Mutations in a nanobody designed against a Zona occludens toxin domain protein

The target was a Zona occludens toxin N-terminal domain-containing protein from Bacillota, and the sequence used may represent only one domain of it. All structures and binding effects described here were computed, and none were measured.

Target sequence: MSKGYAISIYFGVPGSGKTTFAAYLAKRDLKKKKRVWSNVPITGTYQLDPQTDIGNYMICDGRVIIDEAGIEYNNRNFKNFSDKQNYFYKYHRHNQLDIDIFSQGYDDMDKKLRILAQKLYVVKKSLIPFFVVRKSIKKRVGINEVTKEIIDEYYFVPFSSKYIFAPTLWKMFNTYSRRELPQKDWSVW

Starting nanobody sequence: QVQLQESGGGLVQAGGSLRLSCAASGNISGIGRTGWYRQAPGKERELVAGIYRSGRIVYADSVKGRFTISRDNAKNTVYLQMNSLKPEDTAVYYCAVLVRDPDDEDLYYDYWGQGTQVTVSS

Residues are numbered sequentially along each chain, without an antibody numbering scheme. The site on the target comprised a helix carrying Y24, K27, R28 and K31, a hydrophobic loop from L127 to F130, and strand residues F131 and S161 to F165. The nanobody's CDR1, CDR2 and framework met the loop, while CDR3 ran along Y163 and presented acidic side chains to the helix. Each mutant was built on and compared with the best design so far, called the reference, initially the starting nanobody.

Mutant 1. Y52M with Y108L probably left the binder holding the target far less tightly. In the reference, CDR2 residue Y52 hydrogen-bonded to the backbone of target P129, while CDR3 residue Y108 lay against target F131 and Y163 and paired with the Y163 backbone. Both replacements removed aromatic rings, and methionine lacks tyrosine's hydroxyl. The mutant could not be placed confidently, leaving the cause unresolved.

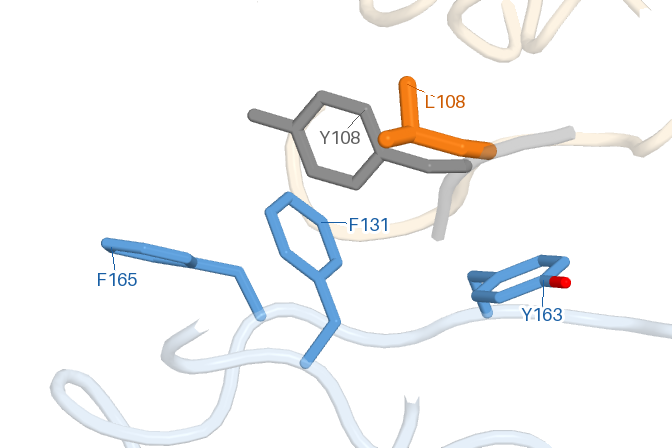
Y108L near target F131, Y163 and F165, with the old side chain gray, the new one orange and target residues blue. Here and below, any dashes link polar atoms that lie close in one sampled model; the text follows the consensus of the predictions, so the two can differ.

Mutant 2. The short version for E105Y with D106K was likely much worse binding. In CDR3, E105 had formed salt bridges with target K27 and K31, and D106 with K27. No reliable pose emerged. Removing both acids and adding a positive charge beside the basic helix plausibly turned attraction into repulsion.

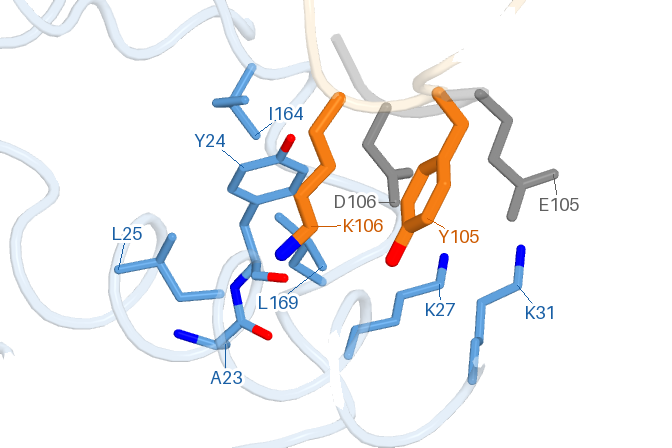
D106K and E105Y laid onto the earlier design's pose, near target Y24, K27 and K31.

Mutant 3. With L98E and D110N, the binder was predicted to engage the target far less readily. CDR3 residue L98 had nestled against target I128, F131 and Y163, and binder D110 had hydrogen-bonded to Y163. The mutant's position was uncertain. A carboxylate would be costly to bury in that hydrophobic patch, though losing the charge at 110 may also have mattered.

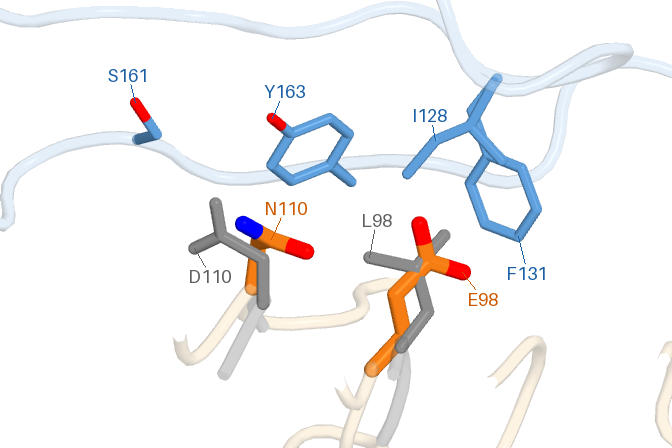
L98E and D110N near target I128, F131 and Y163.

Mutant 4. Predicted binding after Y52W and D110I deteriorated. Tryptophan put a bulkier ring where binder Y52 had bonded to the target's P129 backbone, and isoleucine could not reproduce the side-chain hydrogen bonding available to binder D110 beside target Y163. Without a dependable pose, neither explanation could be checked.

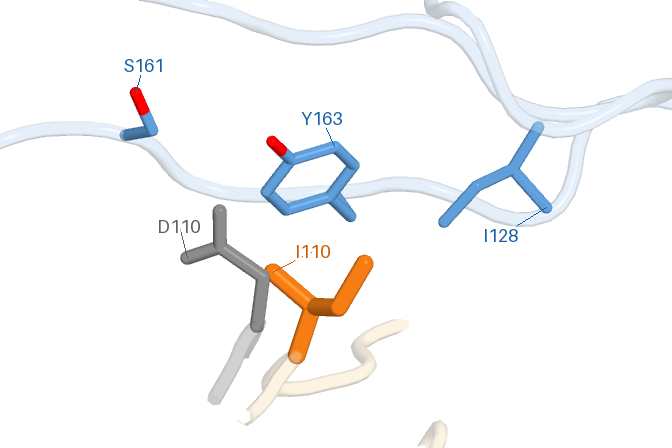
D110I near target I128, S161 and Y163.

Mutant 5. The R56D and L107W variant performed far worse than the reference in prediction. CDR2 residue R56 had rested on target F130, and CDR3 residue L107 on target K162. Aspartate shortened one side chain and reversed its charge, while tryptophan greatly enlarged the other. Lost packing or crowding was possible, but no convincing complex was obtained.

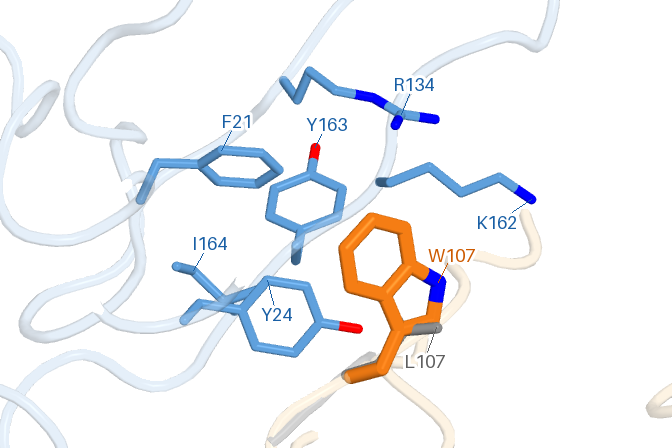
L107W near target Y24, K162, Y163 and I164.

Mutant 6. The L98I and D104E variant was predicted to be a far weaker binder than the reference. Both mutations were conservative, yet its placement became unreliable. Isoleucine moved the branch point of the side chain facing target I128, F131 and Y163, and glutamate lengthened the CDR3 acid that had hydrogen-bonded to target Y24. At least one position seemed sensitive to exact shape.

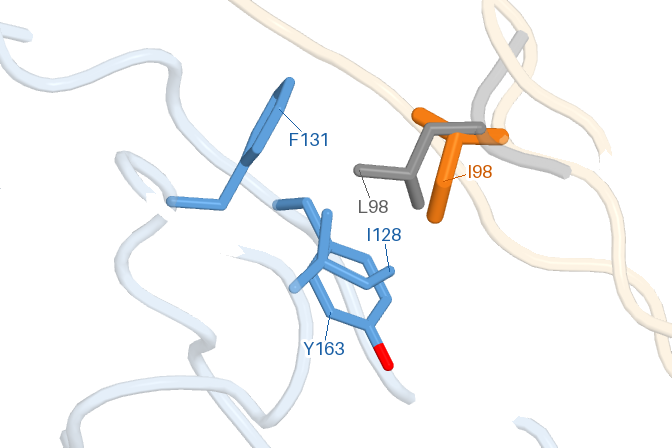
L98I near target I128, F131 and Y163.

Mutant 7. Y52N with L107Q probably left binding about as tight as before. Binder N52 lost the bond to target P129 and made no steady contact. Binder Q107 traded packing on target K162 for a hydrogen bond to Y24 and packing on I164. Framework residues Y37 and R45 gained contact with target L127, while binder Y108 stopped packing against Y163. Gains and losses may have balanced, and the Y52 hydrogen bond appeared dispensable here. The reference stayed unchanged.

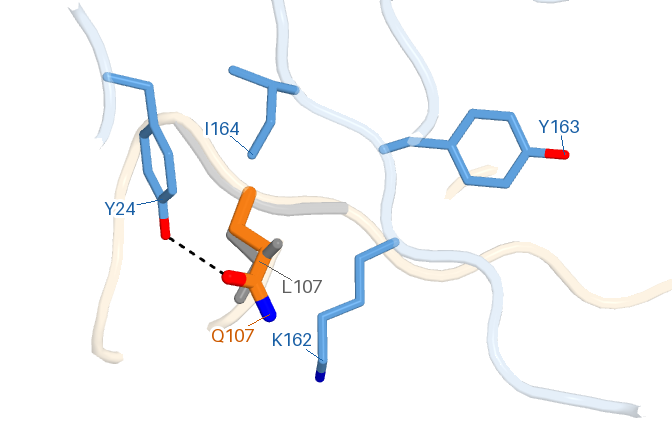
L107Q near target Y24, K162, Y163 and I164.

Mutant 8. For D104T with Y109V, the verdict was likely much worse binding. Threonine removed the charge from the binder residue bonded to target Y24, near the basic R28. Valine replaced the CDR3 ring lying against target K162 with a small nonpolar group. Either could have loosened CDR3, but the complex was too uncertain to tell.

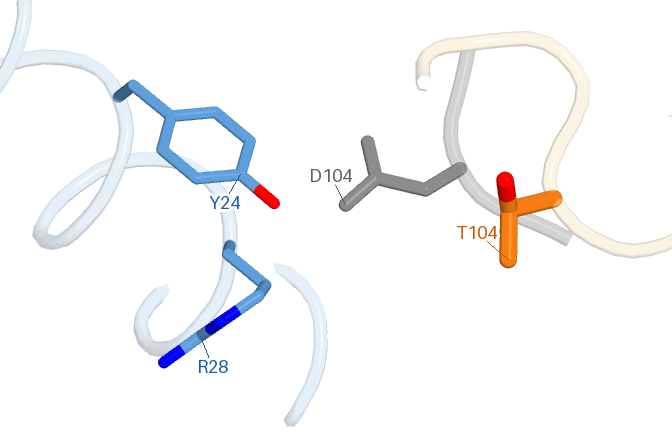
D104T laid onto the earlier design's pose, near target Y24 and R28.

Mutant 9. Carrying P102E, L107E and D110P, the binder was expected to bind far less readily. CDR3 residue P102 had made no steady target contact, whereas binder L107 and D110 had touched target K162 and Y163, respectively. No trustworthy pose was found. Proline at 110 removed a hydrogen-bonding side chain and may have distorted the loop, although its effect was not isolated.

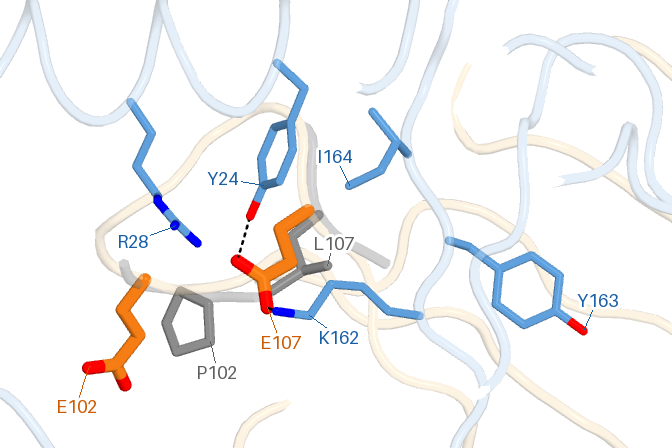
L107E and P102E near target Y24, R28, K162 and I164.

Mutant 10. Modelled binding after R56K, L98Y and Y109H deteriorated sharply. These binder positions had contacted target F130, the I128/F131/Y163 patch and K162, respectively, and the mutant had no well-defined placement. Tyrosine may have been too large at 98, which would fit a need for leucine's shape, but the other mutations could have contributed.

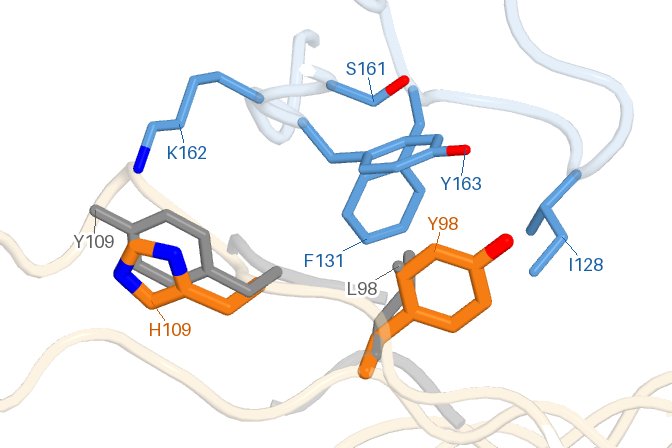
L98Y and Y109H near target I128, F131, K162 and Y163.

Mutant 11. The G32F and R33Y variant performed far better than the reference in prediction. In CDR1, G32 had made no steady contact, whereas F32 packed against target F131 and F165. Binder Y33 kept arginine's contact with target I128, now through an uncharged ring. Framework Y37 gained packing and a backbone hydrogen bond at target L127, while binder D106 lost its backbone bond to F165. Fuller coverage of the hydrophobic surface probably outweighed that loss. Both mutations were carried into the new reference.

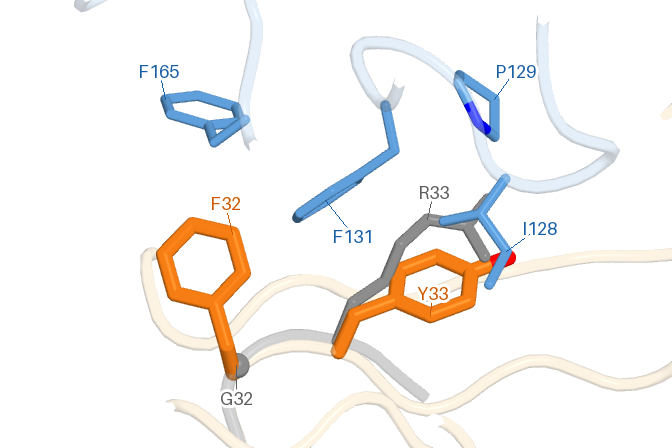
R33Y and G32F near target I128, P129, F131 and F165.

Mutant 12. The L107Y and D110S variant was computed to bind far more weakly than the reference. Binder Y107 still packed against target K162, and S110 still touched target Y163, but the hydrogen bond to Y163 disappeared. That loss offered the clearest explanation, though the larger ring at 107 could not be excluded.

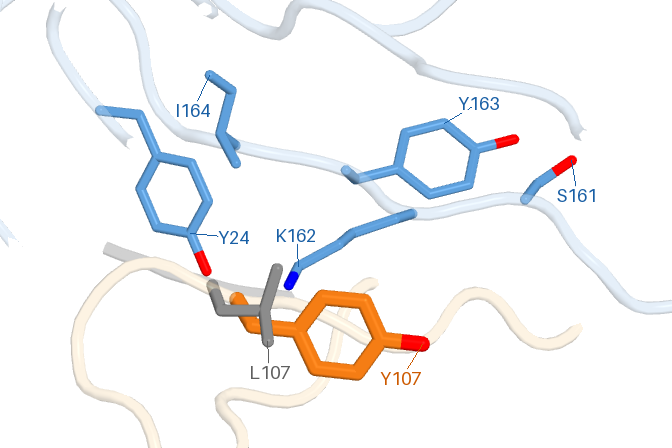
L107Y near target Y24, K162, Y163 and I164.

Mutant 13. P102E with Y109T probably left the binder holding the target more tightly. Binder T109 hydrogen-bonded to target K162, where tyrosine had only packed. E102, like the proline, made no steady contact, though it may have altered loop flexibility or favored the basic surface from a distance. Binder L107 gained contact with target Y24, while binder E105 lost its salt bridge to K27 and Y108 its packing on F165. The new hydrogen bond was a plausible source of the gain, and both mutations joined the reference.

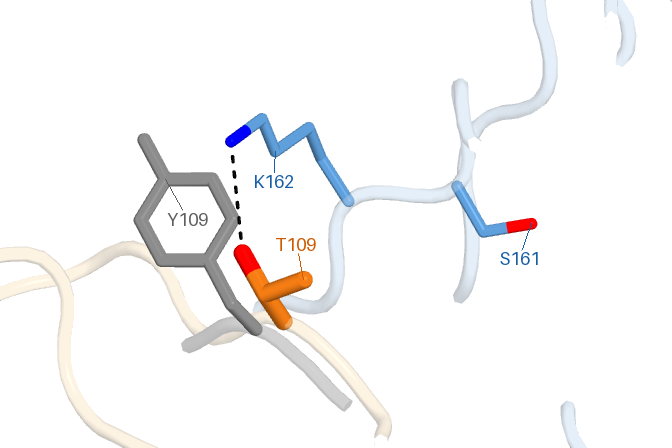
Y109T near target S161 and K162.

Mutant 14. The outlook for L107I with Y108R was likely worse binding. Binder I107 kept contact with target Y24 and added K162. R108 retained packing on target F131 and the backbone bond to Y163, but no longer packed against Y163. The binder's E105 salt bridge to target K31 and T109 hydrogen bond to K162 also disappeared, suggesting that a disturbed CDR3 had cost more than the added packing supplied.

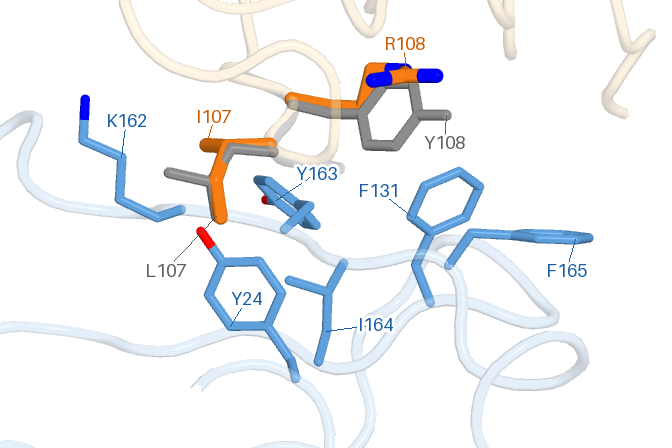
Y108R and L107I near target Y24, F131, K162 and Y163.

Mutant 15. With V58K, D106Y and Y108H, the binder was predicted to engage the target more readily. In CDR2, V58 had only grazed target P129, whereas the longer K58 packed against F130. Binder Y106 gave up the salt bridge to target K27 but spread across Y24, K27 and R28, and binder D104 gained a salt bridge to R28. H108 lost packing on target Y163, yet kept the F131 contact and backbone pairing and added a hydrogen bond to the Y163 backbone. Broader packing and new polar bonds probably both helped. All three mutations were carried forward, their separate contributions unknown.

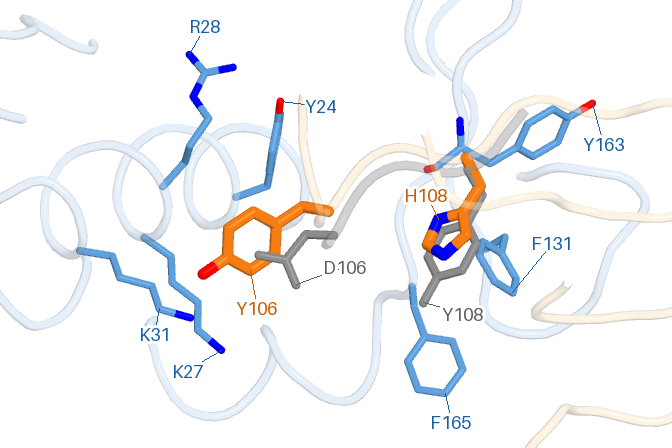
D106Y and Y108H near target Y24, K27, R28, F131 and Y163.

Mutant 16. Predicted binding after Y33K and D104S deteriorated greatly. Lysine replaced the binder ring lying on target I128, and serine removed the acid that bonded to target Y24 and paired with R28. The mutant could not be positioned with confidence. Since the starting design had accommodated a positive side chain at 33, the loss of D104 was a reasonable suspect, though unproven.

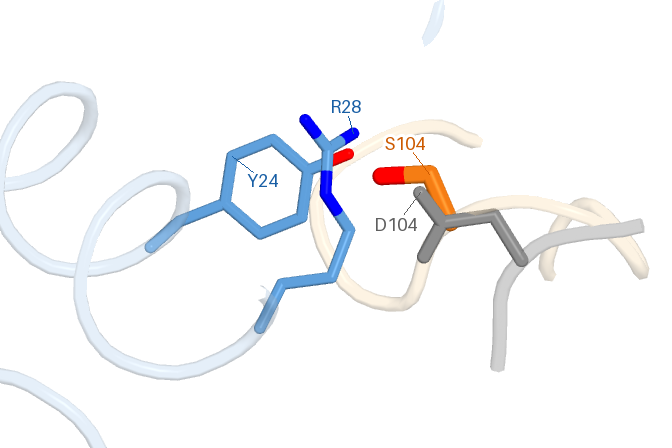
D104S laid onto the earlier design's pose, near target Y24 and R28.

The best design overall was mutant 15, which carried G32F, R33Y, V58K, P102E, D106Y, Y108H and Y109T. Its interface was confidently modelled, and it was predicted to bind far better than the starting nanobody.

Final sequence: QVQLQESGGGLVQAGGSLRLSCAASGNISGIFYTGWYRQAPGKERELVAGIYRSGRIKYADSVKGRFTISRDNAKNTVYLQMNSLKPEDTAVYYCAVLVRDEDDEYLHTDYWGQGTQVTVSS

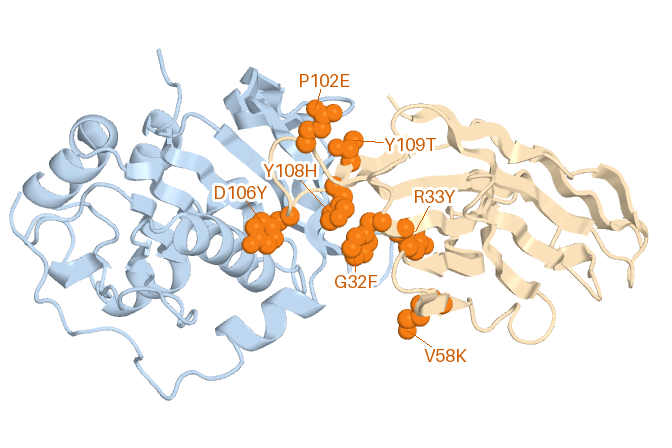
The whole final complex, with the target pale blue, the binder pale orange and side chains that differ from the start shown as orange spheres.

The predictions favored a binder that covered the target's hydrophobic loop and neighboring rings. Aromatic side chains at binder positions 32 and 33 met target F131, F165 and I128, and leucine at 98 fitted against I128, F131 and Y163. Binder Y37, L47, Y52 and K58 extended that coverage from target L127 to F130.

Along the target strand, they favored backbone pairing with Y163 through binder position 108, best with histidine in the combinations tried. Binder D110 hydrogen-bonded to Y163, while T109 and D101 supplied a hydroxyl and an acid for target K162. At the basic helix, the preferred arrangement was acids at binder 104 and 105 for target R28 and K31, with Y106 and L107 packing around target Y24.

The predictions argued against stripping acids from beside the helix while adding positive charge, and against replacing binder L98, D104 or D110. Every mutant altered at one of those positions was predicted to bind worse, even with conservative substitutions. Each also carried other mutations, so these cautions remained inferences.